Engineer: The target is a bacterial HPt domain-containing protein: MEWVDRKVLQQLAEDIGPDMLPVVIAVFIEEVGEQLSQLRPLYEQGEWEALARVAHSMKSSCGSYGAMTSYQQVMALEMASKQADVAEAERQLQLLEASLPQVLAFLTDYQ

The starting antibody Fv, numbered sequentially along each chain, is: VH: QVQLQESGPGLVKPSETLSLTCSISGVSVSAVIWSWIRQSPGKGLEWIGYINPNGRPLYNPSLKSRLTISVDTSKNQFSLKITSVTAADTAVYYCASRSFGIPGTFAYWGQGTPVTVSS VL: EIVLTQSPATLSVSPGGRASLSCRASQSIGKALSWYQQKPGQAPRLVIYGASKRATDISPRFSGSRSGTDFNLTISRMQSGDFAVYFCQQSLILPYTFGQGTKLEIK

Predicted complex (target, then binder):
Amino acid sequence: MEWVDRKVLQQLAEDIGPDMLPVVIAVFIEEVGEQLSQLRPLYEQGEWEALARVAHSMKSSCGSYGAMTSYQQVMALEMASKQADVAEAERQLQLLEASLPQVLAFLTDYQ
Amino acid sequence: QVQLQESGPGLVKPSETLSLTCSISGVSVSAVIWSWIRQSPGKGLEWIGYINPNGRPLYNPSLKSRLTISVDTSKNQFSLKITSVTAADTAVYYCASRSFGIPGTFAYWGQGTPVTVSS
Amino acid sequence: EIVLTQSPATLSVSPGGRASLSCRASQSIGKALSWYQQKPGQAPRLVIYGASKRATDISPRFSGSRSGTDFNLTISRMQSGDFAVYFCQQSLILPYTFGQGTKLEIK
């Protein structure tokens, strides 16, 4: 299973210039890694609005870089957070904690 | 030229609060991400947390309930507080900053300040 | 959290010799690995970042390499200033984590 759709990355490189792709990937890795570390604390504190906002931002980022499995997971986490669905939020958070590190590791190699 | 210097008490009693400050020169405290890293005898290096330019801290989950990292722009400093300390918090404490455009890599370090937690 | 396992704990090398230090990550971290040198009484100094890139002012005698989750630091033509403790550090996932260190000492 490819963690990231390479066609999306190729299109991104065409849109911004291939020399800029490593730069924006580095920003993505740092920002998404930071956001991932925020999710568990927000869930544990019951901060549902904040959790939904972070998940929403991550959804946009993941879609832009072709990380479609993570895109679906943060979308589900966002929805669960808006409904305060504790069990579903926990399940999606666990999936993200397993999958997002793989996405980030793949992107360090793509450069 | 960026320079970092830690300061604070070298001895702290168990259950009290460890409080350290990092003084920065050569660049604004608001310009980059600043980290605290500690090194204990036998445990090696441990990342404590950082504070980004917008003032939002991120903490190592193993310590997070006891940690506060904050910035004082008027003094060009950032600080670390650890509450309810035990002997396990005995370490040399470093402030550090990352390399340009390279996430999580520490190119700039203070000299380190030893802190002992003892009765 | 990602565990980094360094080996050996201590490595003895003659001046002019060659050292090879190992770091294994508990999961894939891509190229997000750095190496630091630390001499007694000093803060760590960045030597290698991105698995294989030398930091500013680091001699070409230092090189880093990666095979999967296994990372190596190689130091050729060992000089007196190279005898120190070396740490690897991953920068992919918070919390950032360090290996326990390899002490490189004169044989």
């Amino acid at each position: 299973m490819e963690w990231v759709d390479r066609k999306v990355l190729q299109q991104l490189a065409e849109d911004i210039g291939p020399d800029m792709l490593p730069v924006v990937i580095a920003v993505f890795i740092e920002e998404v890694g930071e956001q991932l570390s925020q999710l568990r604390p927000l869930y544990e504190q019951g901060e549902w609005e904040a959790l939904a906002r972070v998940a929403h931002s991550m959804k946009s980022s993941c879609g832009s870089y072709g990380a479609m499995t993570s895109y679906q997971q943060v979308m589900a986490l966002e929805m669960a957070s808006k409904q305060a669905d504790v069990a579903e939020a926990e399940r999606q958070l666990q999936l993200l904690e397993a999958s997002l590190p793989q996405v980030l590791a793949f992107l360090t190699d793509y450069q | 030229q960026v320079q970092l210097q830690e300061s604070g008490p070298g001895l702290v009693k168990p259950s009290e609060t460890l409080s350290l400050t990092c003084s920065i020169s050569g660049v604004s405290v608001s310009a980059v991400i600043w980290s605290w890293i500690r090194q204990s005898p036998g445990k090696g290096l441990e990342w404590i947390g950082y504070i980004n330019p917008n003032g939002r801290p991120l903490y190592n989950p193993s310590l997070k309930s006891r940690l506060t990292i904050s910035v004082d722009t008027s003094k060009n400093q950032f600080s670390l507080k650890i509450t309810s300390v035990t002997a396990a918090d005995t370490a040399v404490y470093y402030c550090a900053s990352r390399s340009f455009g390279i996430p999580g890599t520490f190119a700039y370090w203070g000299q380190g300040t030893p802190v002992t937690v003892s009765s | 959290e990602i565990v980094l396992t360094q080996s050996p704990a201590t490595l003895s090398v003659s001046p002019g010799g060659r050292a090879s230090l190992s770091c294994r990550a508990s999961q894939s971290i891509g190229k997000a690995l750095s190496w630091y040198q630390q001499k007694p009484g000093q803060a760590p100094r960045l030597v290698i970042y991105g698995a294989s890139k030398r930091a500013t002012d680091i001699s070409p005698r230092f090189s880093g390499s990666r095979s999967g989750t296994d990372f190596n630091l190689t130091i050729s033509r060992m000089q007196s200033g190279d005898f120190a403790v070396y740490f690897c550090q991953q920068s992919l996932i918070l919390p950032y984590t360090f290996g326990q260190g390899t002490k490189l000492e004169i044989k």

All structures and binding outcomes here are predictions, with no measurements behind them.

For the first trial, would you expect heavy Ile33 to Ser, Ser99 to Asp and Pro103 to Phe, with light Ile93 to Leu, to loosen the binder's hold?

Analyst: No, the predicted hold tightens, and this becomes the parent sequence. Heavy Pro103 rests against target Glu30, whereas the larger Phe reaches target Ala26, Ile29 and Gln111, plausibly burying more nonpolar surface. Light 93 stays against target Pro101, and heavy Ser33 and Asp99 make no lasting contact. The ring is the likeliest contributor, though no replacement is isolated.

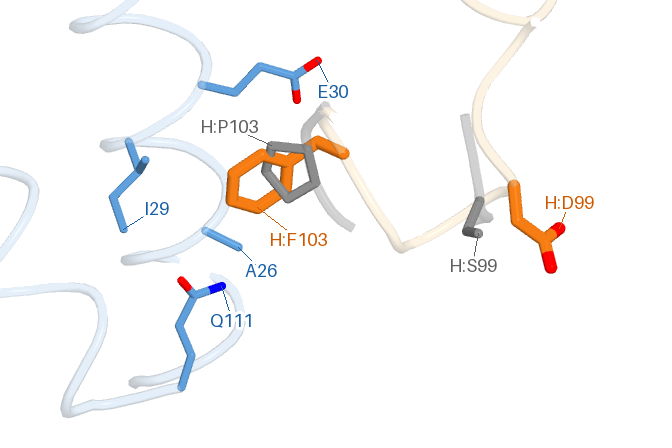
Heavy Pro103 to Phe and Ser99 to Asp, with old side chains gray, new ones orange, and target Ala26, Ile29, Glu30 and Gln111 blue. Each close-up shows one of several predicted models, with close polar atoms joined by dashes; the discussion ignores those that don't recur across predictions.

Engineer: What is the expected outcome of heavy Arg98 to Lys with light Leu94 to Pro?

Analyst: Probably diminished binding, so the parent sequence stays. The binder sits differently: heavy 98 loses its salt bridge to target Glu30, and light 94 moves from target Glu34 to Ile16. Lys keeps the charge but has less reach than Arg, and Pro restricts the backbone; either could matter.

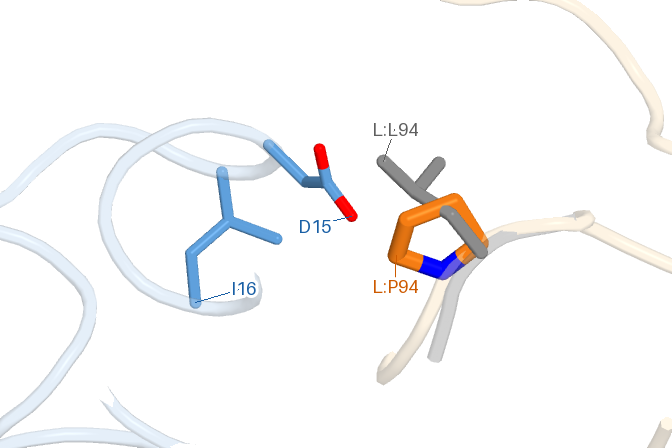
Light Leu94 to Pro near target Asp15 and Ile16, with the old binder overlaid on the new pose.

Engineer: What happens if we go with heavy Arg98 to Lys plus light Lys31 to Asp, Leu93 to Ala and Leu94 to Phe?

Analyst: Predicted binding gets much weaker. In a shifted pose, heavy Lys98 pairs with target Glu31 and Glu34 instead of Glu30, and light 31 loses its backbone hydrogen bond to target Thr108. Light 93 leaves target Pro101 for Val23, while light 94 leaves target Glu34 for Ala26, Val27 and Glu30. The new contacts apparently cannot make up for the old.

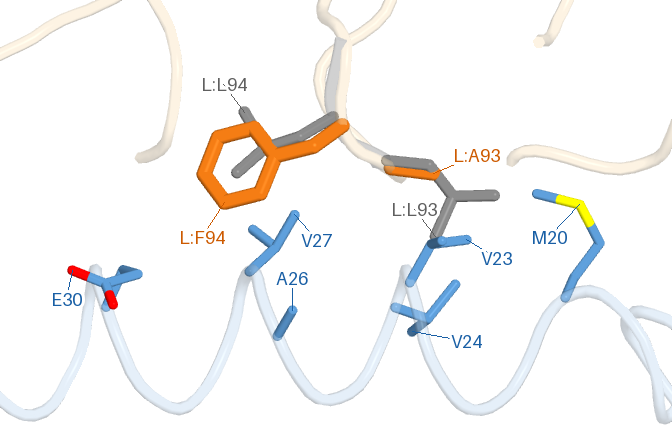
Light Leu94 to Phe and Leu93 to Ala near target Val23, Ala26, Val27 and Glu30, with the old binder overlaid on the new pose.

Engineer: Assess whether light Gly30 to Pro, Leu93 to Phe and Leu94 to Val damage binding.

Analyst: They do; predicted binding suffers badly, and the binder has no reliable placement. In the parent sequence, light Gly30 grazes target Ala105 and Thr108, and the leucines lie against target Pro101 and Glu34. A stiffer loop or reshaped side chains might spoil that fit.

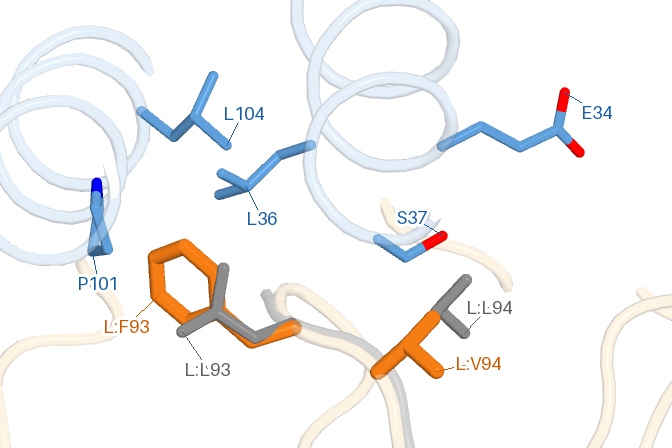
Light Leu93 to Phe and Leu94 to Val, overlaid on the earlier pose near target Glu34, Ser37 and Pro101.

Engineer: Would you expect heavy Asn52 to Leu with light Leu94 to Pro to loosen the hold?

Analyst: Yes, the modelled hold loosens greatly, leaving the pose uncertain. Both original residues meet target Glu34, heavy Asn52 only faintly. Losing a polar amide beside that acid could hurt, as could constraining the light loop with Pro.

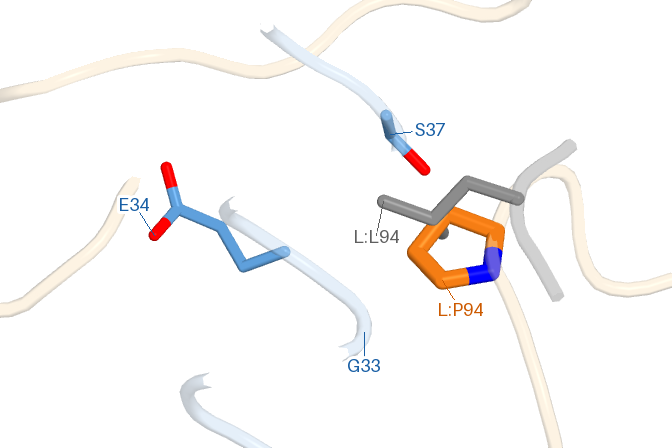
Light Leu94 to Pro with target Gly33, Glu34 and Ser37.

Engineer: What is the expected outcome of heavy Phe103 to Arg with light Leu92 to Ile?

Analyst: Probably much diminished binding, with no dependable pose. Heavy Phe103 covers target Ala26, Ile29 and Gln111, and light Leu92 covers target Leu104 and Ala105. These largely nonpolar patches may be poor matches for Arg's charge and Ile's branching near the backbone, respectively.

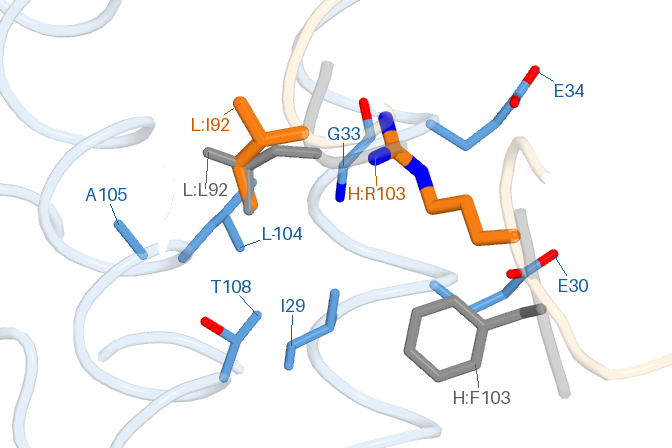
Heavy Phe103 to Arg and light Leu92 to Ile with target Ile29, Glu30, Leu104 and Ala105.

Engineer: What happens if we go with heavy Tyr50 to Lys and Gly101 to Leu?

Analyst: Predicted binding improves greatly, and both enter the parent sequence. Heavy Tyr50 hydrogen-bonds to target Glu34, whereas Lys forms salt bridges with both Glu30 and Glu34. Those acids lie about a helical turn apart, so a flexible, positive side chain can reach them together. Heavy 101 makes no stable contact before or after, which points toward Lys without excluding an indirect effect of Leu.

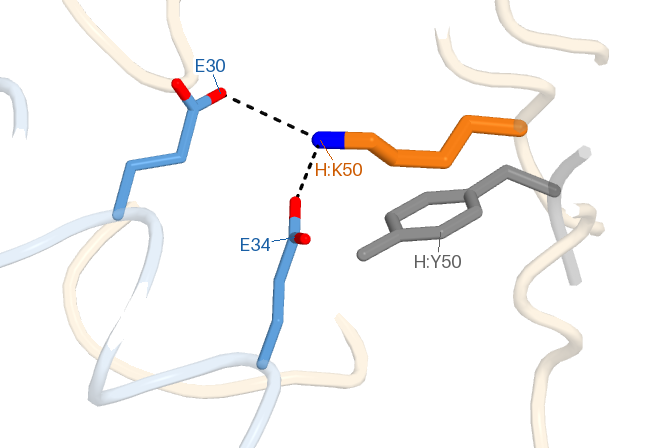
Heavy Tyr50 to Lys with target Glu30 and Glu34.

Engineer: Assess whether heavy Val32 to Ala, Arg56 to Ser and Leu58 to Phe damage binding.

Analyst: They don't; predicted binding improves, and all three carry forward. Heavy Leu58 touches target Glu34, while Phe extends across Glu34 and Gln38, and heavy Lys50 now also nestles against that glutamate. Heavy 56 gives up a hydrogen bond to target Gln38, and heavy 32 has no lasting contact either way. The broader packing may outweigh the lost bond.

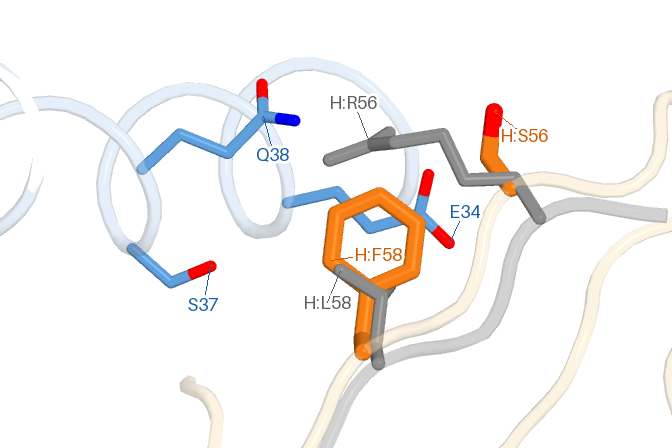
Heavy Leu58 to Phe and Arg56 to Ser with target Glu34, Ser37 and Gln38.

Engineer: Would you expect heavy Lys50 to Asn and Gly104 to Leu, with light Leu93 to Phe, to loosen the hold?

Analyst: Yes, the predicted hold loosens sharply, and no clear pose emerges. Neutral Asn cannot reproduce the salt bridges to target Glu30 and Glu34. Added bulk might also crowd heavy 104 against target Glu30, or light 93 against target Pro101.

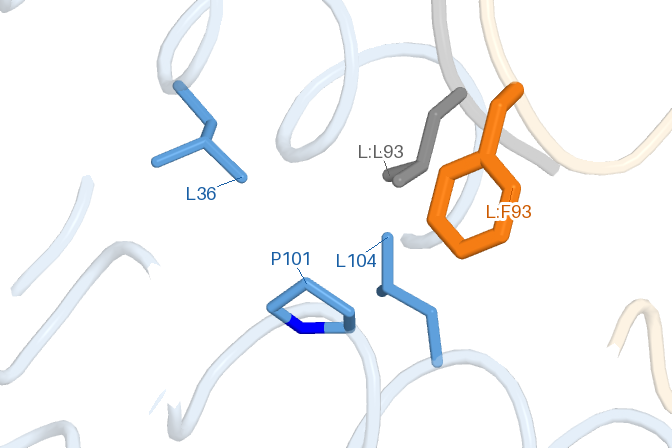
Light Leu93 to Phe with target Leu36, Pro101 and Leu104.

Engineer: What is the expected outcome of heavy Lys50 to Tyr with light Gly30 to Phe?

Analyst: Probably far weaker binding, without a trustworthy pose. Tyr removes the charge facing target Glu30 and Glu34, while Phe adds a ring where Gly just skims target Ala105 and Thr108. Their effects cannot be separated here.

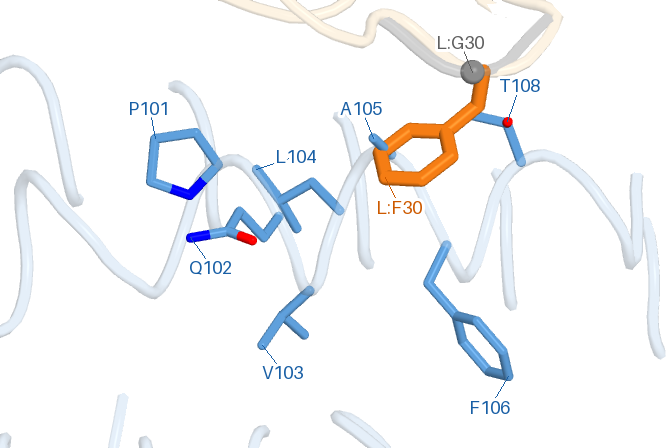
Light Gly30 to Phe, overlaid on the earlier pose near target Pro101, Leu104, Ala105 and Thr108.

Engineer: What happens if we go with heavy Ala32 to Val, Lys50 to Tyr and Phe103 to Pro?

Analyst: Computed binding gets much weaker, and the placement is unresolved. These reversions remove both the charge pairing with the target's acids and the ring, which now lies on target Ala26, Val27 and Glu30 in the parent sequence. Those losses seem likelier causes than heavy 32, which has no regular contact to lose.

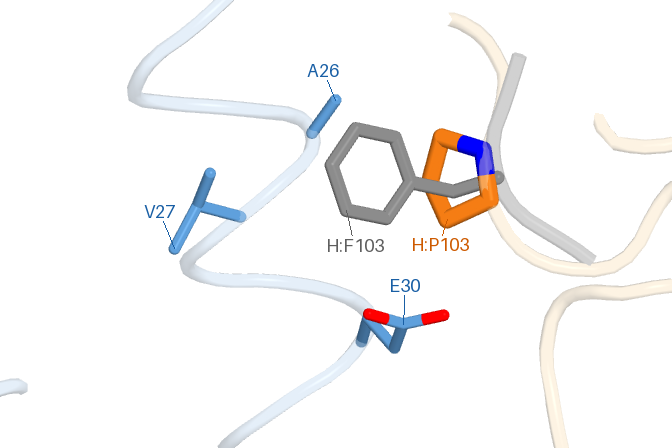
Heavy Phe103 to Pro, overlaid on the earlier pose near target Ala26, Val27 and Glu30.

Engineer: Assess whether heavy Ser33 to Thr, Lys50 to Tyr, Asn54 to Arg and Phe58 to Tyr damage binding.

Analyst: They do; predicted binding suffers. Heavy Tyr50 touches and hydrogen-bonds to target Glu34, but the lysine's salt bridges are gone. Heavy 54, previously unengaged, gains a salt bridge to target Glu34, heavy Thr33 now brushes target Glu30, and heavy Tyr58 keeps the contacts with target Glu34 and Gln38. A charge reaching only Glu34 seems an incomplete substitute for one spanning both acids.

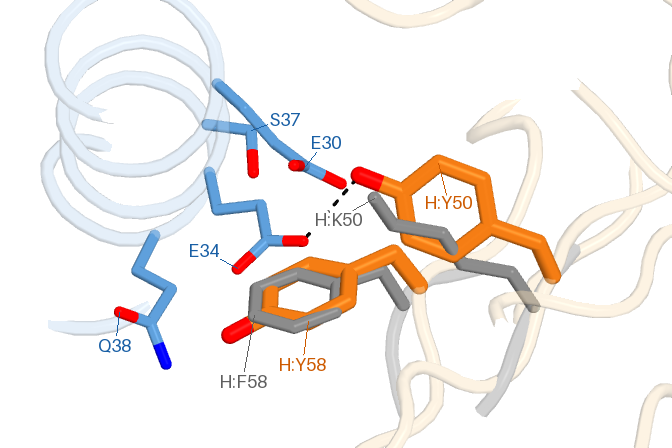
Heavy Phe58 to Tyr and Lys50 to Tyr with target Glu30, Glu34, Ser37 and Gln38.

Engineer: Would you expect heavy Lys50 to Tyr, Phe58 to Leu and Phe103 to Pro, with light Leu93 to Ile, to loosen the hold?

Analyst: Yes, the predicted hold is far looser. Heavy 50 trades its salt bridges for a hydrogen bond to target Glu34, and heavy Asn52 loses the hydrogen bond it now makes to that acid in the parent sequence. Heavy 58 no longer reaches target Gln38, and heavy 103 retains only target Glu30. Light 93 still meets target Pro101, so the visible losses are on the heavy chain.

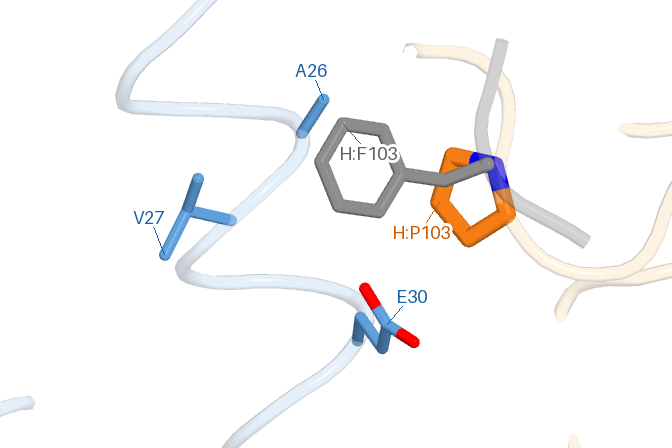
Heavy Phe103 to Pro with target Ala26, Val27 and Glu30.

Engineer: What is the expected outcome of light Gly30 to Thr and Ala32 to Thr?

Analyst: Probably greatly diminished binding, with no convincing placement. Both small residues sit lightly against target Thr108, and the glycine also grazes target Ala105. There may be little room for branched side chains here, or the loop may need glycine's flexibility.

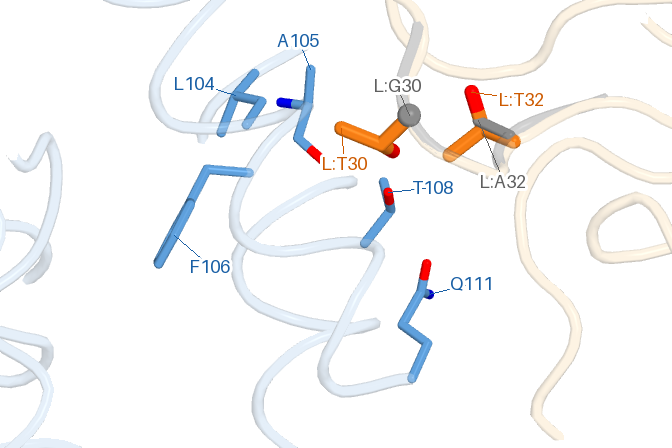
Light Gly30 to Thr and Ala32 to Thr, overlaid on the earlier pose near target Ala105, Thr108 and Gln111.

Engineer: What happens if we go with light Ser28 to Ile, Leu92 to Phe, Leu93 to Ile and Tyr96 to Ser?

Analyst: Predicted binding falls steeply, and the pose is too uncertain to explain why. The original leucines fit against target Pro101, Leu104 and Ala105, while light Ser28 and Tyr96 only brush target Ala105 and Glu30, respectively. Reshaping that nonpolar contact is one possible cause.

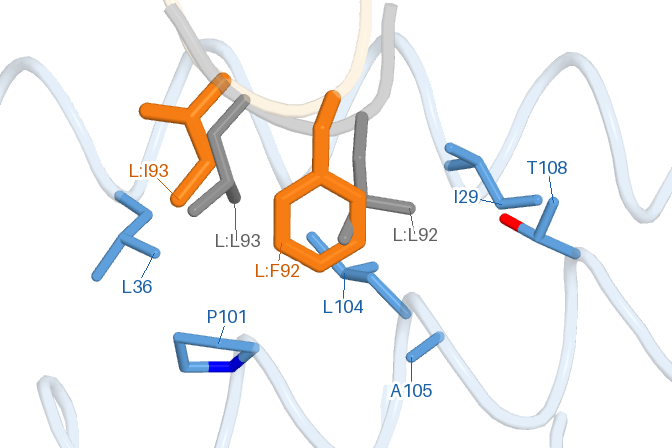
Light Leu92 to Phe and Leu93 to Ile with target Pro101, Leu104 and Ala105.

Engineer: Assess whether heavy Asn52 to Met and Gly104 to Glu, with light Leu94 to Phe and Tyr96 to Phe, damage binding.

Analyst: They do; modelled binding suffers severely. Heavy Met52 touches target Glu34 without Asn's hydrogen bond. Heavy Glu104 puts a negative charge beside target Glu30, and both heavy Phe103 and light 96 lose touch with that acid. Light 94 still meets target Glu34 and Ser37. Repulsion and the lost bond are plausible causes.

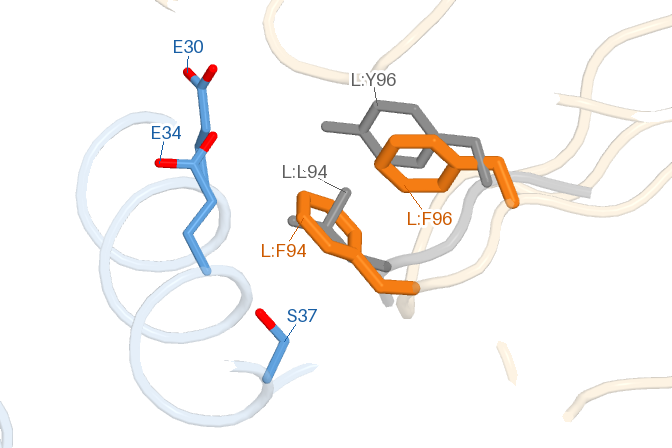
Light Leu94 to Phe and Tyr96 to Phe with target Glu30, Glu34 and Ser37.

Engineer: Which design comes out best?

Analyst: The parent sequence from the eighth trial, which also carries the replacements from the first and seventh. It is predicted to bind far better than the start, with a confidently modelled interface: VH: QVQLQESGPGLVKPSETLSLTCSISGVSVSAASWSWIRQSPGKGLEWIGKINPNGSPFYNPSLKSRLTISVDTSKNQFSLKITSVTAADTAVYYCASRDFLIFGTFAYWGQGTPVTVSS VL: EIVLTQSPATLSVSPGGRASLSCRASQSIGKALSWYQQKPGQAPRLVIYGASKRATDISPRFSGSRSGTDFNLTISRMQSGDFAVYFCQQSLLLPYTFGQGTKLEIK

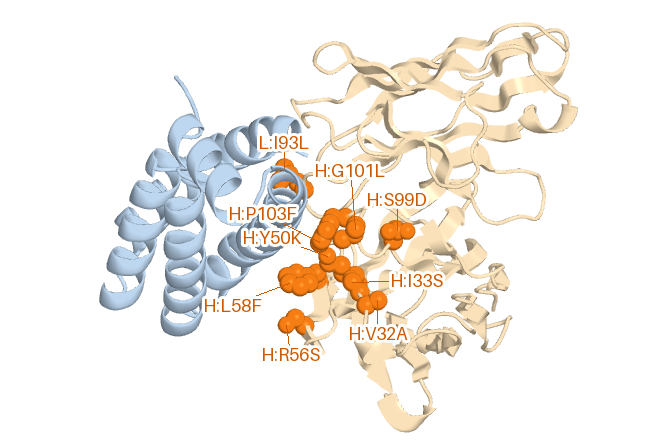
The whole final complex, with the target pale blue, the binder pale orange and side chains that differ from the start as orange spheres.

Engineer: What does this target want from a binder?

Analyst: The predictions favor positive charge at its acidic helix face: heavy Lys50 spanning target Glu30 and Glu34, heavy Arg98 pairing with the former, and heavy Asn52 hydrogen-bonding to the latter. They favor aromatic rings on either side, with heavy Phe103 over target Ala26, Val27 and Glu30, and heavy Phe58 over target Glu34 and Gln38.

On the light chain, they favor leucines at 92, 93 and 94, meeting target Leu104 and Ala105, Pro101, and Glu34 and Ser37, respectively. Light Lys31 adds a backbone hydrogen bond to target Thr108, and light Arg66 a salt bridge to target Asp109.

They disfavor designs that remove heavy Lys50, put an acid beside target Glu30, enlarge light Gly30 or heavy Gly104, or bring aromatic rings or Pro into the light leucine stretch. Because every trial combines replacements, each individual preference remains an inference.